The target is an acylphosphatase from Nevskiaceae: MSKSYRFVVTGRVQGVFFRRATQQRALQAGLDGWVRNRTDGAVEGRVCAADAAALDAFRTWLLRGPDRAQVQALQWEDCEDHLEPGFEVRG

The starting binder is a nanobody of 118 residues: QVQLVESGGGLVQPGGSLRLSCAASGFTFRDSLMTWVRQAPGKGPEWIAVIWREVSDTRTDSTKGRFTISRDNAKNTLYLQMTSLKPEDTALYYCAKLDASSGGLEYRGPGTQVTVSS

A model of the two together, with the target as the first chain:
Amino acid sequence: MSKSYRFVVTGRVQGVFFRRATQQRALQAGLDGWVRNRTDGAVEGRVCAADAAALDAFRTWLLRGPDRAQVQALQWEDCEDHLEPGFEVRG
Amino acid sequence: QVQLVESGGGLVQPGGSLRLSCAASGFTFRDSLMTWVRQAPGKGPEWIAVIWREVSDTRTDSTKGRFTISRDNAKNTLYLQMTSLKPEDTALYYCAKLDASSGGLEYRGPGTQVTVSS
């Protein structure tokens, strides 16, 4: 059974290729969802997979992000979103 | 050589508190992805929480609100503050350094035993 999560990453997370790196990581792990920049400076998204270990590894990666990012907080919560296959960058 | 040494475990009554320490050496501690894991008899390992620099993420729901992971980069020490301890918290607790790229366990300490009993 697939589980879906919403995430929000705050800190120095825009302008450091966070969204592209997130997409690449998610596609490599077979995760579905999306990621986007928020107007308040955060990066947010949704992620879904049946593989709990893949979701845990993705969650752990989000704490660090790409090399130039400086993450200050990660929010990670269950959600009920229906996500299309693939992982896309939105806005 | 990387070395992780836990301390602070012991016997404590239900409702009590303990602070576990993990002394680290052999790597740049401030830029490390660290975790506390517990291993109870007859159960698989449970990741309690993960910390990157000063950002933490609690992983085990039954310890949420009771256990807090933290670090002191000046002392190269990782901490787990445990409060409201219950008999089901009885386990071997060990710290571990995770590989930042893969998230996999690179090094772990021998652990410190926590026993919660009357």

Positions count from 1 along these sequences, not by Kabat or IMGT. The site is mostly helical, made of target Arg25, Asp56, Ala57, Arg59, Thr60, Trp61, Leu63 and Arg64, with a stretch of strand from Val71 to Leu74. It mixes nonpolar surface with arginines, which offer both charged tips and hydrocarbon stems to pack against.

The nanobody makes most of its starting contacts through CDR2, around target Arg59 and Leu63, while CDR1 meets target Thr60 and CDR3 reaches target Arg25 and Arg64. Note that both chains have an Arg59. All structures here are predicted, and designs are ranked by a computational score, not by experiment.

## Trial 1: Trp52 and Ala100

Binder Trp52, which packed on target Leu63 and Arg64, became aspartate, and binder Ala100, which also lay against that arginine, became glycine. The variant had no confident pose and ranked far below the start. Both edits remove packing surface, a plausible cause, though this pair alone cannot apportion the blame.

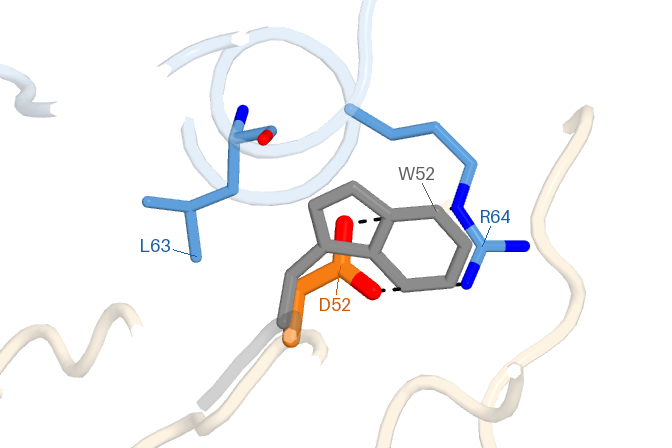
Binder Trp52 to aspartate, with target Leu63 and Arg64; in all close-ups the old side chain is gray, the new one orange and target residues blue. Here and below, any dashes link polar atoms that lie close in one sampled model; the text follows the consensus of the predictions, so the two can differ.

## Trial 2: Arg59 to tyrosine

Tyrosine replaced binder Arg59, which hydrogen-bonded to target Thr60 and packed on target Arg59 despite their like charges. No confident pose emerged, and the design ranked far worse than the start. Arginines can stack on one another, and that packing and the hydrogen bond may be worth more than the repulsion costs.

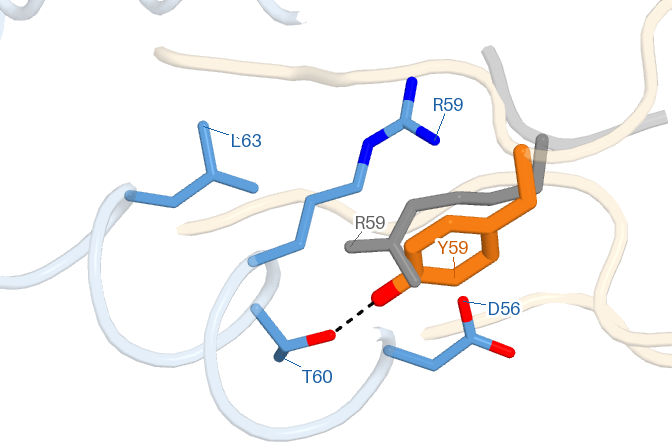
Binder Arg59 to tyrosine, with target Asp56, Arg59, Thr60 and Leu63.

## Trial 3: Val55 and Asp57

Binder Val55, resting on target Val71 and Gln72, became isoleucine. Binder Asp57, which formed a salt bridge with target Arg59 and packed on target Leu63, became phenylalanine. The pair gave no confident pose and fell far below the start. Phenylalanine cannot keep the salt bridge, although added bulk at either position could also be responsible.

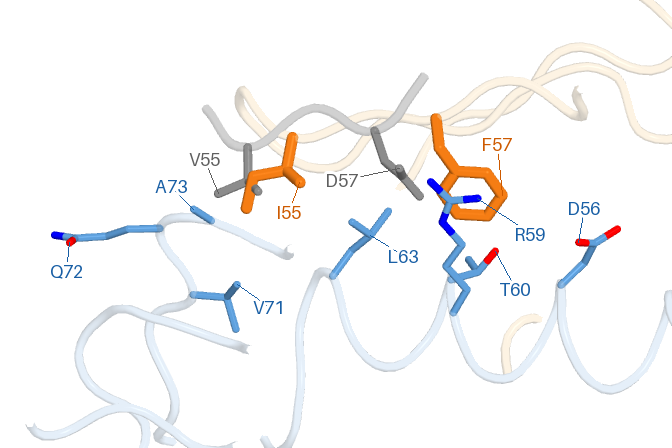
Binder Val55 to isoleucine and Asp57 to phenylalanine, with nearby target residues.

## Trial 4: Asp57 to alanine

Binder Asp57 was trimmed to alanine, removing the carboxylate that paired with target Arg59. The nanobody could not be placed confidently and ranked far worse than the start. Alanine is too small to crowd anything, so the missing carboxylate is the likely reason.

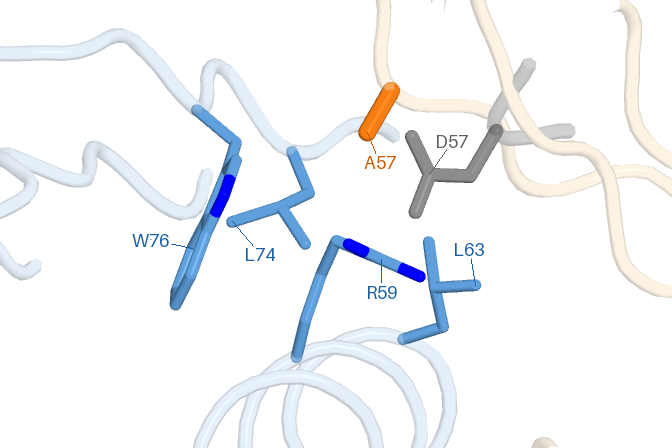
Binder Asp57 to alanine, with target Arg59, Leu63, Leu74 and Trp76.

## Trial 5: Asp57 to phenylalanine

Here phenylalanine replaced binder Asp57, beside target Arg59 and Leu63, with no other edit. There was no confident pose, and the rank was far below the start. A ring might pack well on a leucine, but apparently that cannot stand in for the salt bridge.

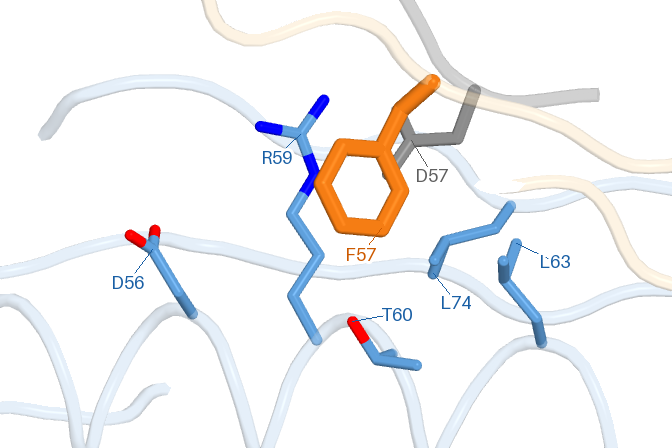
Binder Asp57 to phenylalanine, with nearby target residues.

## Trial 6: Trp52 to aspartate

Binder Trp52 alone became aspartate, taking the indole off target Leu63 and Arg64. This variant lacked a confident pose and ranked far worse than the start. An acid near an arginine sounds attractive, but the position probably needs a broad packing surface, and a short, charged side chain makes a poor neighbor for leucine.

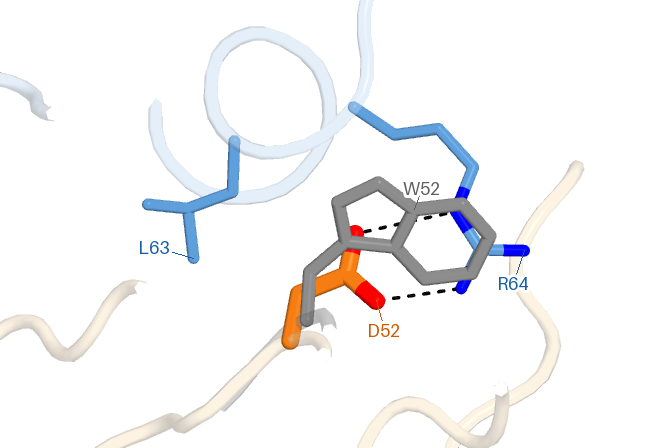
Binder Trp52 to aspartate, with target Leu63 and Arg64.

## Trial 7: Asp57 and Ser101

Binder Asp57, the partner of target Arg59, became glutamine, while binder Ser101, which had a backbone hydrogen bond with target Arg25, became tryptophan. With no confident pose, the design ranked far below the start. Glutamine is polar but neutral, so the result fits a need for charge at 57, although the tryptophan's effect cannot be separated out.

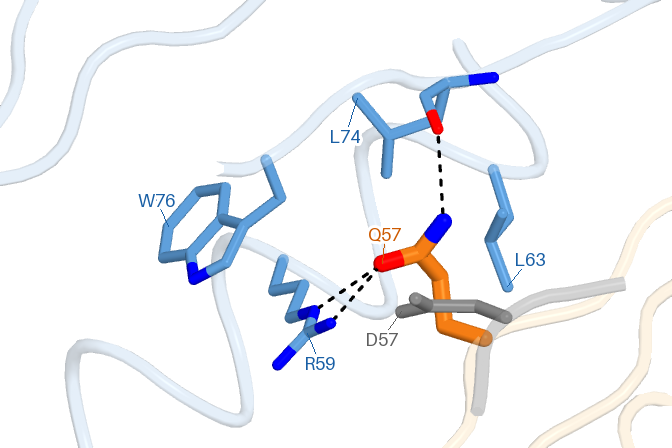
Binder Asp57 to glutamine, with target Arg59, Leu63, Leu74 and Trp76.

## Trial 8: Arg59 to asparagine

Binder Arg59, in contact with target Arg59 and Thr60, was shortened to asparagine. The prediction gave no confident pose, and the design ranked far worse than the start. Both a ring and a small amide have now removed the like charge and lost rank, suggesting that arginine's reach and hydrogen bonding matter more.

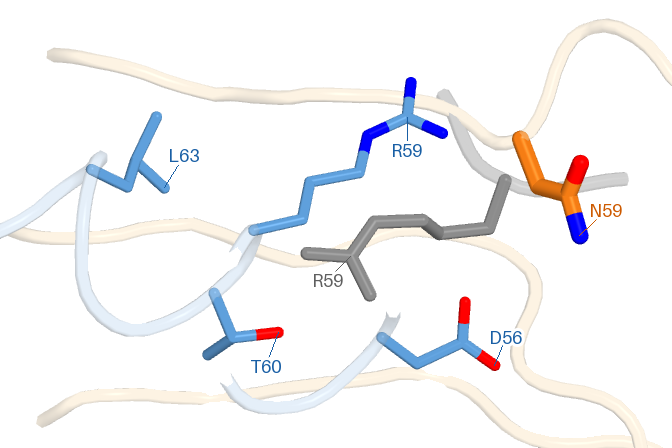
Binder Arg59 to asparagine, with target Asp56, Arg59, Thr60 and Leu63.

## Trial 9: Val55 and Asp57 again

Alanine replaced binder Val55, against target Val71 and Gln72, and phenylalanine replaced the salt-bridging binder Asp57. The variant had no confident pose and ranked far below the start. Phenylalanine did the same alone, so we learn little about alanine except that a smaller neighbor does not rescue the ring.

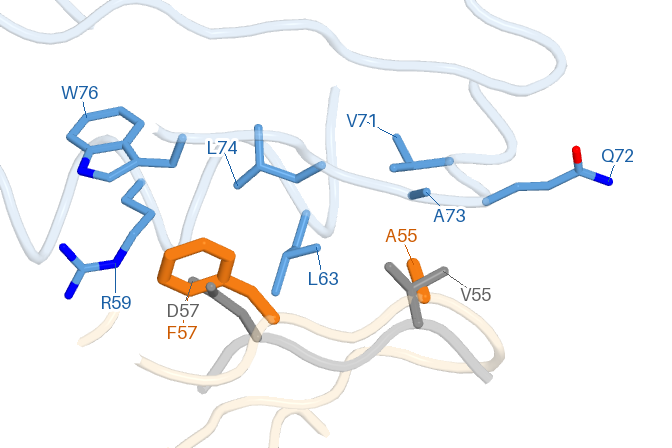
Binder Val55 to alanine and Asp57 to phenylalanine, with nearby target residues.

## Trial 10: Gly103 to glutamine

Binder Gly103, in CDR3, barely touched target Thr60 and was changed to glutamine. The new residue hydrogen-bonded to target Arg25 and packed on target Ala57, Thr60 and Trp61, while binder Ala100 lost its packing on target Arg64. The design ranked above the start and became the running best. Most likely the side chain covers helical surface that glycine left open.

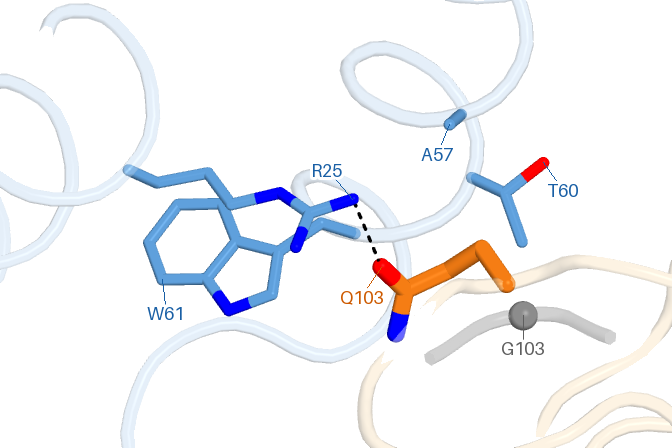
Binder Gly103 to glutamine, with target Arg25, Ala57, Thr60 and Trp61.

## Trial 11: Ala100 to glutamine

Binder Ala100, now only grazing target Arg64, became glutamine. It packed on that arginine and made a backbone hydrogen bond with it. The rank was about the same, so the running best kept alanine. The contacts do not explain why the rank stayed level.

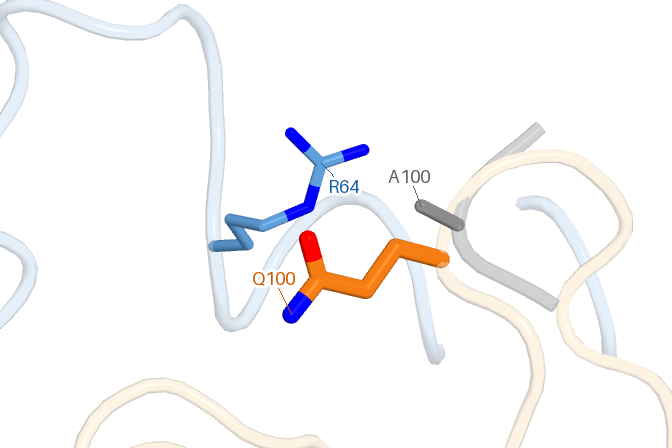
Binder Ala100 to glutamine, with target Arg64.

## Trial 12: Leu105 to isoleucine

Binder Leu105, which had no steady contact with the target, became isoleucine. The new residue had none either, yet the design ranked better and took the lead. Contacts do not account for this; branching nearer the backbone might influence the shape of CDR3, but that is conjecture.

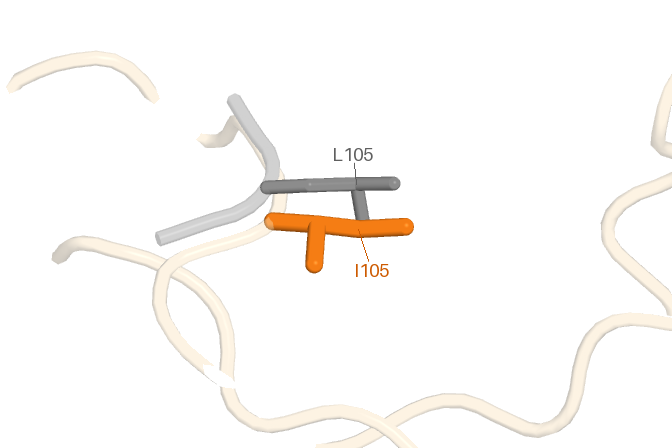
Binder Leu105 to isoleucine, with no target residue close enough to draw.

## Trial 13: Ser102 and Gln103

Binder Ser102, barely touching target Ala57, became threonine. Binder Gln103, hydrogen-bonded to target Arg25 and packed on target Ala57, Thr60 and Trp61, became leucine. The threonine only brushed target Arg25 and Ala57, while the leucine packed on target Arg25, Thr60 and Trp61. Target Arg64 also picked up packing from binder Leu33 and a backbone hydrogen bond with binder Ala100.

This design ranked better and became the running best. Leucine may suit the tryptophan ring and arginine stem, and the loop may sit better overall, but neither edit was tried alone and the credit belongs to the pair.

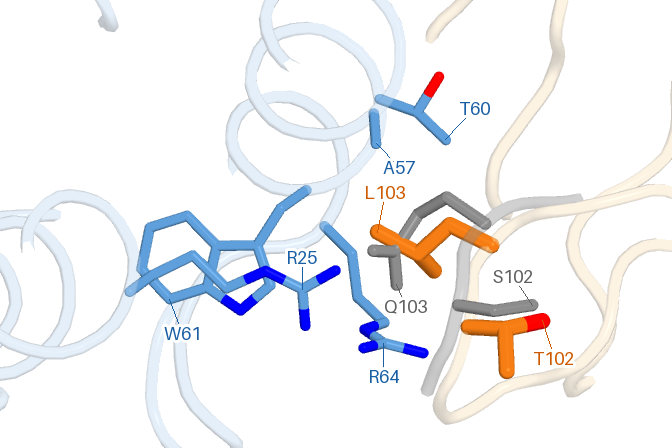
Binder Gln103 to leucine and Ser102 to threonine, with nearby target residues.

## Trial 14: Trp52 and Leu103

Binder Trp52, on target Leu63 and Arg64, became tyrosine, and binder Leu103, on target Arg25, Thr60 and Trp61, reverted to glycine. Tyrosine kept the same partners, but glycine barely reached target Ala57, and binder Leu33 and Ala100 lost their packing and hydrogen bond with target Arg64. The design ranked far below the running best. The contacts point toward the vacancy at 103, though the smaller ring at 52 may contribute.

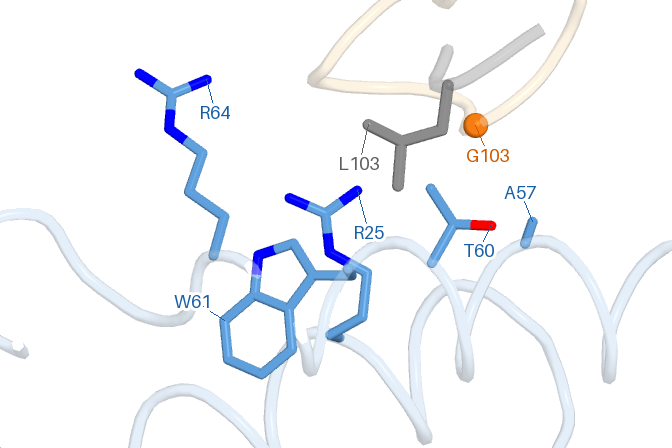
Binder Leu103 to glycine, with nearby target residues.

## Trial 15: Leu103 to phenylalanine

Phenylalanine replaced binder Leu103 against target Arg25, Thr60 and Trp61. It kept those partners and added target Ala57 and Arg64, while binder Leu33 stopped packing on that last residue. The rank was about the same, and leucine stayed. The patch seems to accept a larger hydrophobic group, with the gains perhaps offset by the loss at Leu33.

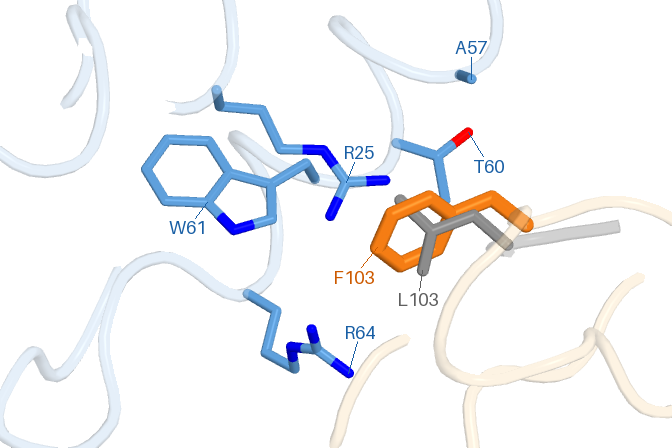
Binder Leu103 to phenylalanine, with nearby target residues.

## Trial 16: Leu33 to aspartate

Binder Leu33, in CDR1, packed on target Thr60 and Arg64 and was changed to aspartate. No confident pose resulted, and the variant ranked far below the running best. As at position 52, a nearby arginine probably cannot repay the lost packing and the cost of taking a carboxylate out of water.

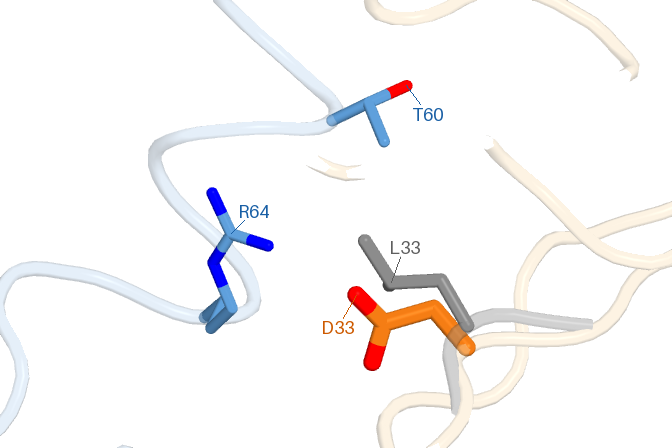
Binder Leu33 to aspartate, laid onto the earlier design's pose, with target Thr60 and Arg64.

## Trial 17: Val55 to tyrosine

Binder Val55, by now packing on target Leu63 and Gln72, became tyrosine. The variant had no confident pose and ranked far worse than the running best. Valine sits where the target's helix meets its strand, and there may be too little room for a ring.

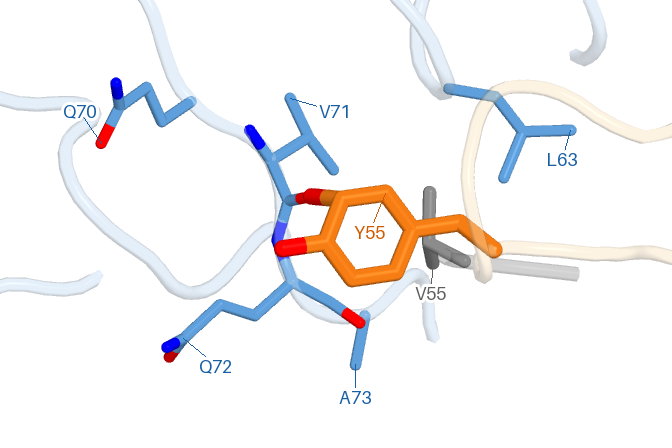
Binder Val55 to tyrosine, with nearby target residues.

## The resulting design

The best design overall is the one from trial 13: QVQLVESGGGLVQPGGSLRLSCAASGFTFRDSLMTWVRQAPGKGPEWIAVIWREVSDTRTDSTKGRFTISRDNAKNTLYLQMTSLKPEDTALYYCAKLDASTLGIEYRGPGTQVTVSS

It differs from the start only in CDR3, at Thr102, Leu103 and Ile105. It ranks far above the start, and its predicted interface is confident.

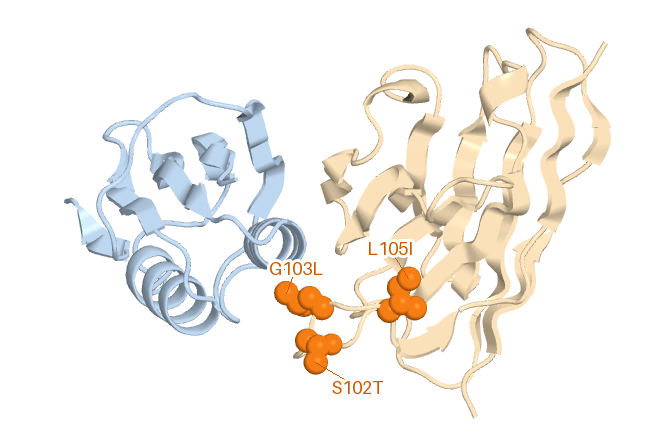
The whole final complex, target pale blue and binder pale orange, with side chains that differ from the start as orange spheres.

## What this target wants

The predictions favor keeping CDR2 intact. Binder Val50, Trp52 and Val55 gather around target Leu63, apparently calling for a broad aromatic at 52 and a compact hydrophobic residue at 55. Target Arg59 meets the carboxylate of binder Asp57, a backbone hydrogen bond from binder Thr58 and packing from binder Arg59. Positions 50 and 58 were never varied, so their roles rest on contacts alone.

Outside CDR2, the favored binder has Leu33 against target Thr60 and Arg64, and backbone hydrogen bonds from Ala100 and Ser101 to target Arg64 and Arg25, respectively. Binder position 103 wants a substantial side chain over target Arg25, Thr60 and Trp61: glutamine outranked glycine, and leucine and phenylalanine ranked alike in the final background.

The changes to avoid in the binder are removing the acid at 57, putting a large ring at 55, leaving glycine at 103 and replacing Arg59 merely because it faces a like charge. Although the site is rich in arginine, the predictions favor aspartate at 57, where it forms a salt bridge, and disfavor it at 33 and 52, where the binder supplies nonpolar packing.